Mutating a minibinder against a Streptomyces BetR domain-containing protein

The target is a BetR domain-containing protein from Streptomyces.

Target sequence: MSSLSGRLRASIAAVMFQTGQTQRDLALVLGVTQGQVSRRQTGTASWSLQDCEVLAAHWGIDPLDLLAGPTQATEALPAREQTS

Starting binder: SAEEVKEFIEELAEFYDPNNPRSVKIEAFATAQVIIEDLLEDDDIDLDEIDEIFDALEEELTGIMEEYGVSKKDRKEFKRFLKKAKKEVKKKKA

Co-folded model of the target and the binder:
């Protein structure tokens, strides 16, 4: 399987946890259902490049940082806020 | 499906940065949170399956965290997080 696809999944999950966002939050951002987000997170469906671009814009980071992996994606986030 | 959870964890763990224990901690919590949210939305899951899933989360993720050098303090924090999450999931399903 594509290592890029798995890396993107890990990055999205890590950023969601760091920012405190839920599957419902991403569903609203992407214009899809929560179930479609869940399937993309668990690997039953894949995240598209368009999904990556939309989410990166939502979080204010470069889409290439999401594609690079969870460490680079979380480090790219704007000045750290507490997750509470 | 505890077996599916183990496969999911192993897939994501391939992308954890073994040289960055702080990042590995975040990734382990994030991985668990994905599964916890899925459980909260599943109206048909029974309590025995919930126990099996949380056992898999703890076993697999703490093992990976230990392997990659995450501190014992942080691994205990993760275990407490899972314990609280399991109570909340079971409470919602009761």
């Amino acid at each position: 399987m594509s290592s890029l696809s798995g890396r993107l999944r890990a990055s999205i999950a890590a950023v969601m946890f760091q920012t405190g966002q839920t599957q419902r939050d991403l569903a609203l951002v992407l214009g899809v259902t929560q179930g479609q987000v869940s399937r993309r997170q668990t690997g039953t469906a894949s995240w598209s490049l368009q999904d990556c671009e939309v989410l990166a814009a939502h979080w204010g980071i470069d889409p290439l940082d999401l594609l690079a992996g969870p460490t680079q994606a979380t480090e790219a986030l704007p000045a750290r806020e507490q997750t509470s | 499906s505890a077996e599916e959870v183990k496969e999911f964890i192993e897939e994501l763990a391939e992308f954890y940065d073994p040289n960055n224990p702080r990042s590995v901690k975040i990734e382990a919590f994030a991985t668990a949170q994905v599964i916890i949210e899925d459980l909260l939305e599943d109206d048909d899951i029974d309590l025995d399956e919930i126990d099996e899933i949380f056992d898999a989360l703890e076993e697999e993720l703490t093992g990976i965290m230990e392997e990659y050098g995450v501190s014992k303090k942080d691994r205990k924090e993760f275990k407490r997080f899972l314990k609280k999450a399991k109570k909340e999931v079971k409470k919602k399903k009761a």

All structures and binding changes described here are computational predictions, not observations.

The first step is E58D in the binder's third helix, where E58 makes no lasting contact with the target. My read of the prediction is probably no real difference in affinity. The shorter aspartate also stays out of contact, so the starting binder remains the working design.

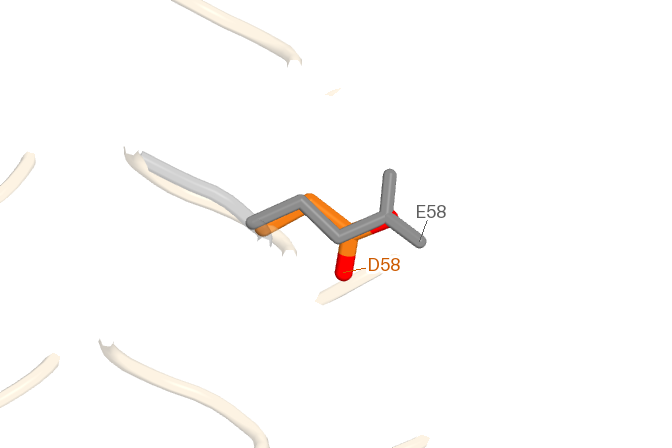
E58D, with the old side chain gray and the new one orange; target residues, blue in close-ups, are too distant to appear. Throughout, dashed lines are the polar contacts of just the one model drawn; some don't hold up in repeat predictions, and the text doesn't count them.

E11Y replaces a first-helix glutamate that forms a salt bridge with target R9. It yields a binder predicted to grip less firmly than the working design. The variant cannot be placed reliably, though losing the charge pair is a plausible cause. E11 stays.

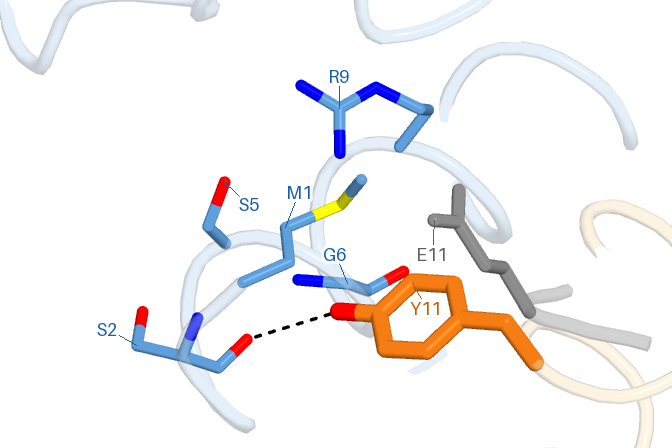
E11Y beside target M1, G6 and R9.

E27L changes a second-helix glutamate lying against target P70. With this mutation, binding is expected to increase. Leucine rests on target A10, and binder E37 gains a hydrogen bond to the backbone of target Q23. This nonpolar patch probably suits leucine better than a charge, and L27 is kept.

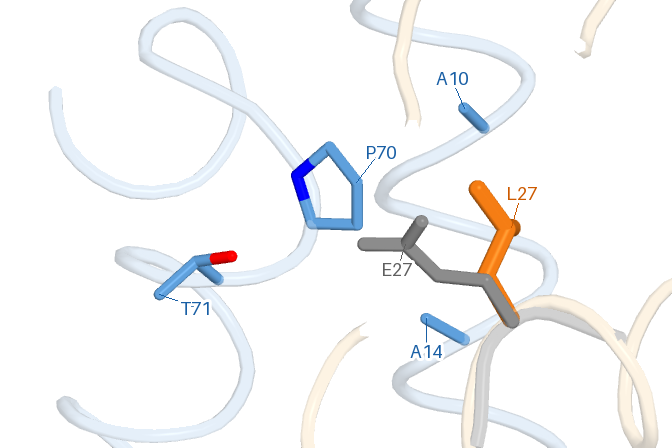
E27L among target A10, A14 and P70.

Farther along that helix, E41Y replaces a glutamate that only grazes target Q34. The predicted effect is stronger binding. Tyrosine lies against Q34, probably covering it better with its broad ring. Binder Q33 also meets target F17, while binder N20 loses its hydrogen bond to target E75. Y41 joins the working design.

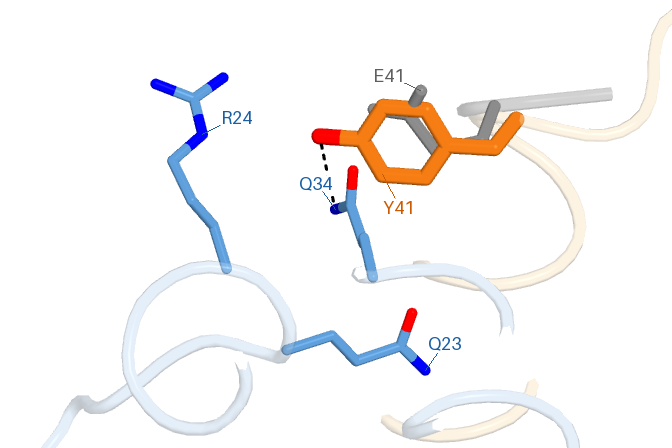
E41Y near target Q23, R24 and Q34.

The next step combines E11A, L27M and Q33L. Binder E11 touches target M1 and pairs with R9, while binder L27 and Q33 touch target A10 and F17, respectively. Predicted affinity is maintained. Alanine gives up the salt bridge, methionine spans target A10, A14 and P70, and leucine stays on F17. Gains and losses may cancel, and none of the three is kept.

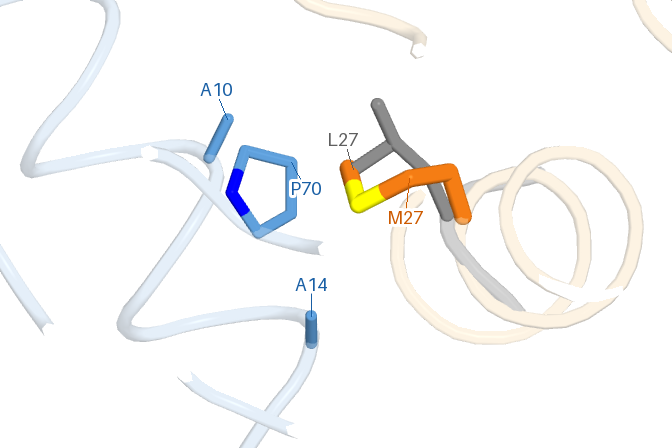
L27M with target A10, A14 and P70.

F15W enlarges a first-helix ring that sits against target S3, G6, R7 and A10. The variant is expected to bind far less avidly than the working design. Tryptophan keeps those neighbors and adds target P70, so its contacts do not explain the drop. Perhaps the double ring fits awkwardly. F15 stays.

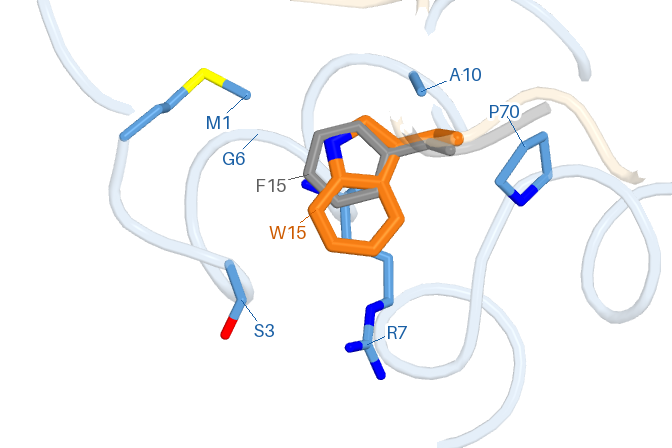
F15W against target S3, G6, R7, A10 and P70.

L12K changes a first-helix leucine resting on target R9 and A10. I read this prediction as a large loss in affinity. Lysine only brushes target R9, A10 and Q41, probably sacrificing hydrophobic packing while bringing a positive charge near arginine. It is discarded.

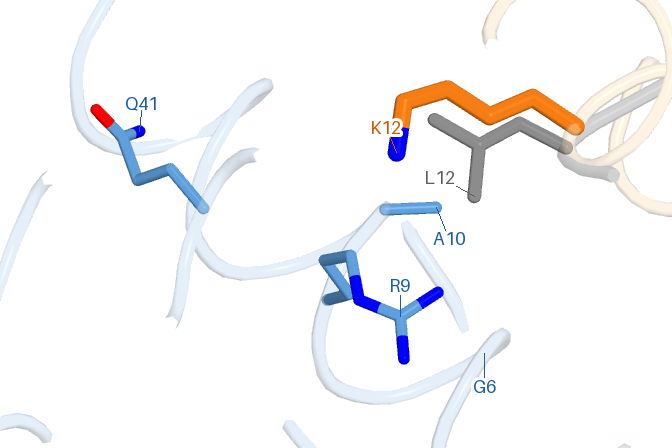
L12K near target R9, A10 and Q41.

In the second helix, A30E replaces an alanine nestled against target A13 and F17. The resulting binder is predicted to hold on far less firmly. No dependable bound structure emerges, but the site probably lacks room for a longer, charged side chain. A30 stays.

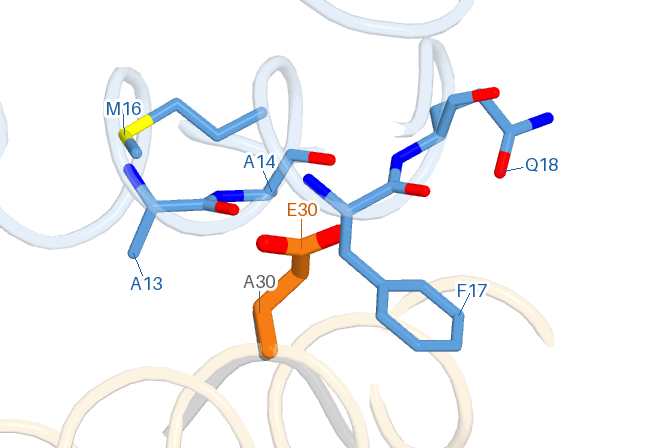
A30E laid onto the earlier design's pose, near target A13 and F17.

Q33F puts an aromatic ring where the binder's glutamine leans on target F17. Binding is expected to decrease relative to the working design. Phenylalanine touches the same residue, so the contacts leave the loss unexplained. Pairing two rings is no guarantee of a gain, and the mutation is dropped.

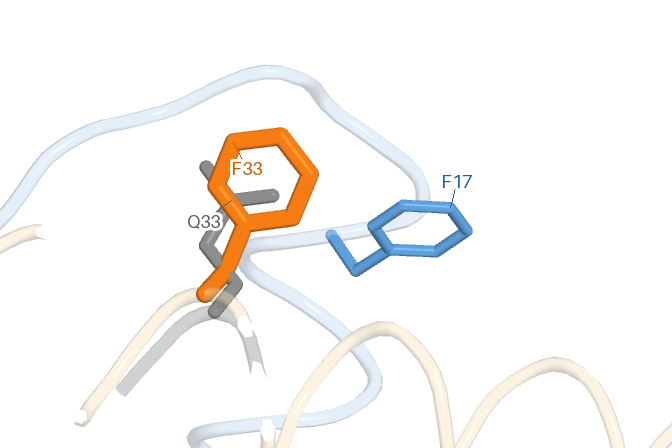
Q33F beside target F17.

N20L alters a binder loop residue in glancing contact with target T71 and E75. The modelled effect is much weaker binding. Leucine settles on T71, but binder D17 loses its hydrogen bond to that threonine. Asparagine may help shape the loop for such polar contacts, and it stays.

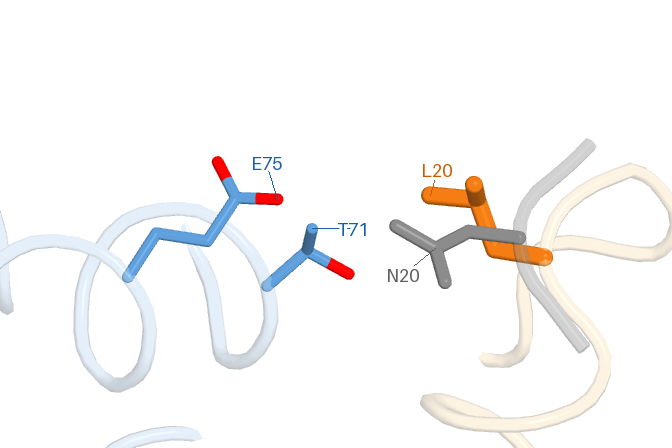
N20L with target T71 and E75.

A30N swaps the binder alanine against target A13 and F17 for a neutral amide. Computed affinity falls sharply. As with glutamate, the binding arrangement is uncertain, which suggests that size or polarity matters here even without charge. Alanine is retained.

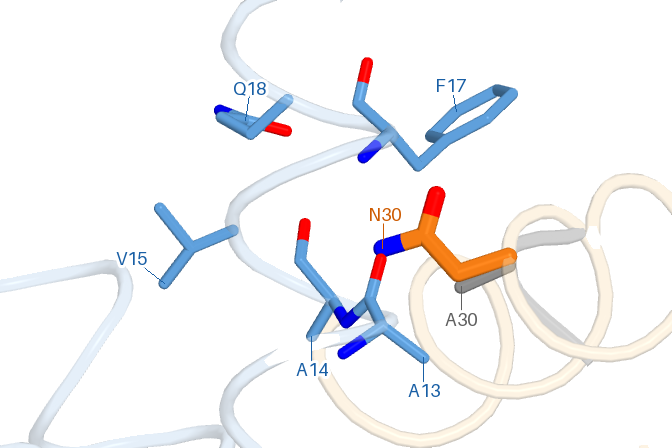
A30N laid onto the earlier design's pose, near target A13, A14 and F17.

E11M replaces the glutamate that touches target M1 and pairs with target R9. This variant is predicted to bind less avidly than the working design. Methionine merely skims target R9 and T42, apparently too little to repay the lost salt bridge. It is set aside.

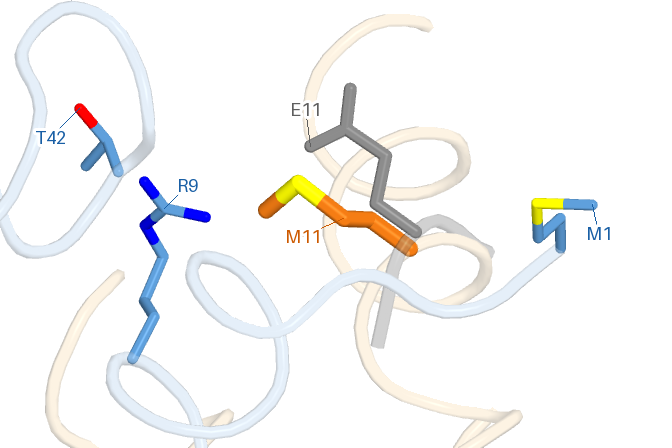
E11M near target M1, R9 and T42.

L12M, Q33K and D38N come together. The original leucine touches target R9 and A10, the glutamine touches target F17, and the second-helix aspartate hydrogen-bonds to target S38. My read of the prediction is a gain in affinity. Methionine rests on A10, asparagine keeps the S38 bond, and lysine stays on F17 while hydrogen-bonding to the backbone of target Q21. Binder N20 also regains its bond to target E75. The added bonds may help, but no single mutation can take the credit. All three are carried forward.

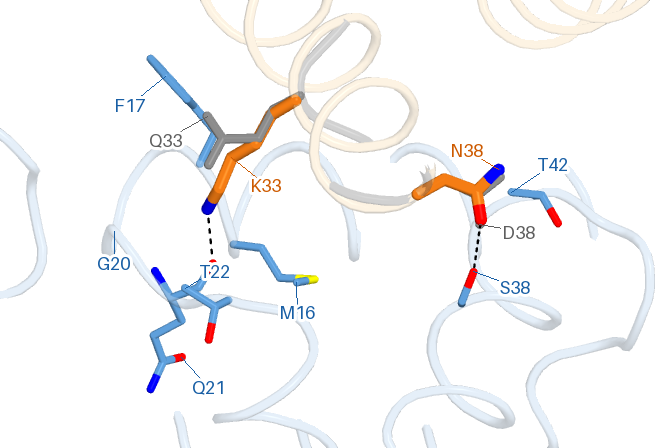
Q33K and D38N with target F17, Q21 and S38.

I26M, L27Q, A30H and K33G all fall in the second helix. Binder I26 touches target A14 and Q18, L27 touches target A10 and P70, A30 touches target A13, and K33 engages target F17 and Q21. The set yields a binder predicted to grip far less firmly. It has no trustworthy placement on the target. Crowding at position 30 would fit earlier steps, though glycine could also loosen the helix. None is kept.

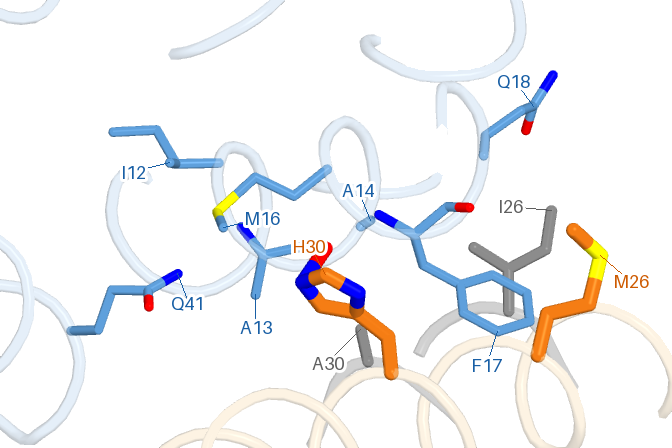
A30H and I26M near target A13, A14, F17 and Q18.

E11Y, F15Q and S23H replace, respectively, the partner of target R9, the ring on target G6, R7, A10 and P70, and a second-helix serine hydrogen-bonded to target T71. With all three in place, binding is expected to decrease greatly. Tyrosine hydrogen-bonds to target G6 and R9, glutamine to target S2, and histidine to target T71. These bonds probably cannot replace the salt bridge and aromatic packing, since polar groups must shed water to form them. The set is dropped.

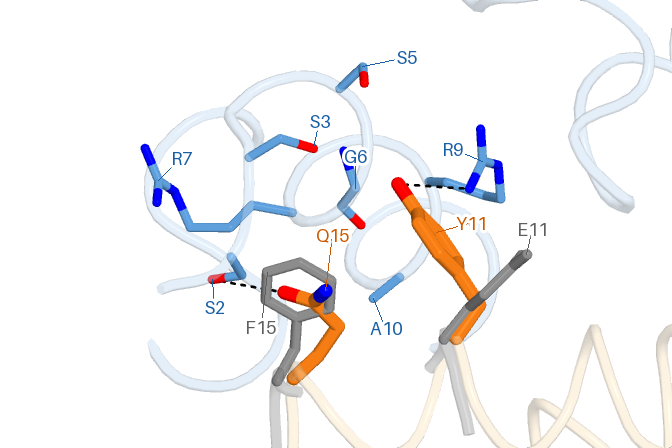
F15Q and E11Y with target S2, G6, R7 and R9.

F15Y adds a hydroxyl to the binder ring lying on target G6, R7, A10 and P70. The predicted effect is neither stronger nor weaker binding. Tyrosine keeps those contacts, reaches target S2 and hydrogen-bonds to the backbone of target S3. Binder L27 slips off target P70, perhaps offsetting this. The working design is unchanged.

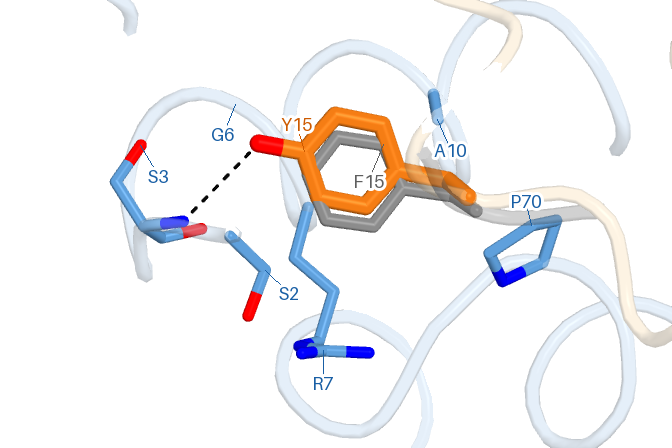
F15Y against target S2, S3, G6, R7, A10 and P70.

The next step combines S1G, E7A, F15Y and A28S. Of the original residues, only F15 holds steady contact with the target, on the patch just described. Predicted affinity increases. Tyrosine repeats its earlier contacts, binder E14 now touches target M1, and the other three positions remain off the interface. Since F15Y alone is neutral, they presumably contribute indirectly, though the contacts do not show how. All four are kept.

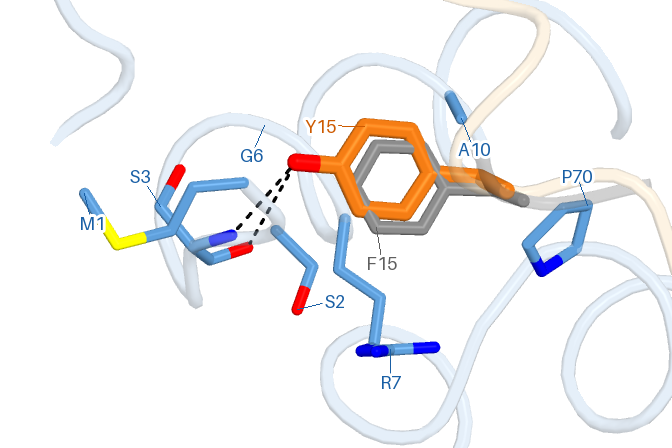
F15Y with target M1, S2, S3, R7 and P70.

E11Y, E14L, Y15Q and I26T are tried together. Binder E11 pairs with target R9, E14 hydrogen-bonds to the backbone of target M1, Y15 covers the patch around target G6, and I26 touches target A14 and Q18. The variant is expected to bind much less avidly than the working design. Tyrosine trades the salt bridge for a hydrogen bond, leucine scarcely reaches M1, glutamine bonds to target S2 instead of S3, and threonine loses Q18. Removing both the charge pair and the ring at position 15 may again be costly. None is adopted.

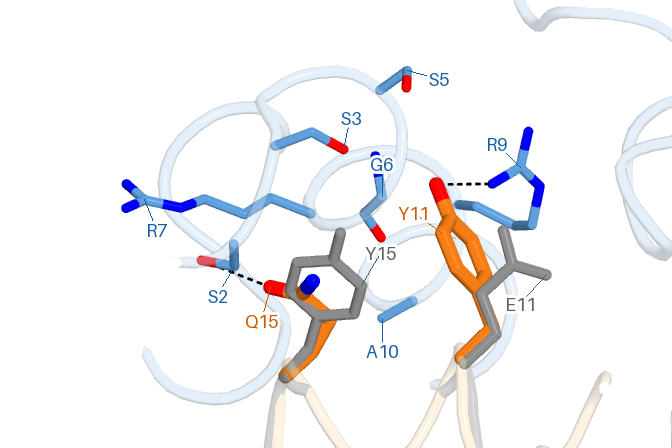
Y15Q and E11Y near target S2, G6, R7 and R9.

V34I lengthens a second-helix valine that sits against target Q41. I read the prediction as no real difference in affinity. Isoleucine meets the same residue, so its extra carbon seems to add little, and binder Y41 loses contact with target G35. V34 stays.

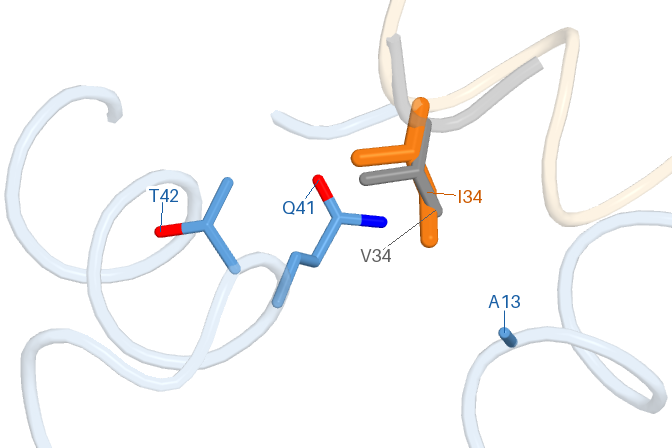
V34I beside target A13, Q41 and T42.

The best design overall carries S1G, E7A, L12M, F15Y, E27L, A28S, Q33K, D38N and E41Y, and is predicted to bind far better than the starting binder.

Final binder: GAEEVKAFIEEMAEYYDPNNPRSVKILSFATAKVIIENLLYDDDIDLDEIDEIFDALEEELTGIMEEYGVSKKDRKEFKRFLKKAKKEVKKKKA

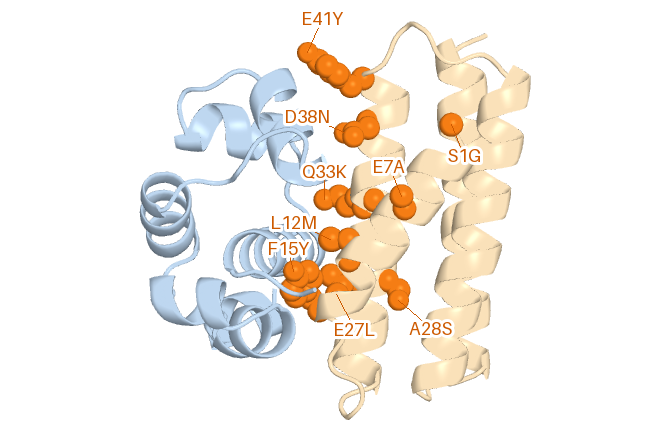
The final complex, with the target pale blue, the binder pale orange and side chains that differ from the start as orange spheres.

Against this target, the predictions favor an interface carried by two binder helices. The first needs glutamate at 11 for target R9, a nonpolar side chain at 12 for target A10, and phenylalanine or tyrosine at 15 for the patch around target G6. The connecting loop fares best with N20 retained and D17 bonded to target T71.

In the second helix, the clearest predicted gains come from leucine at 27, facing target A10 and P70, and tyrosine at 41, over target Q34. Position 30 should stay as small as alanine. Binder K33 and N38 supply hydrogen bonds, though their benefit is seen only together with M12. The predictions argue against lysine at 12, tryptophan at 15, leucine at 20, larger polar residues at 30 and phenylalanine at 33, and against trading the salt bridge and aromatic packing for extra hydrogen bonds.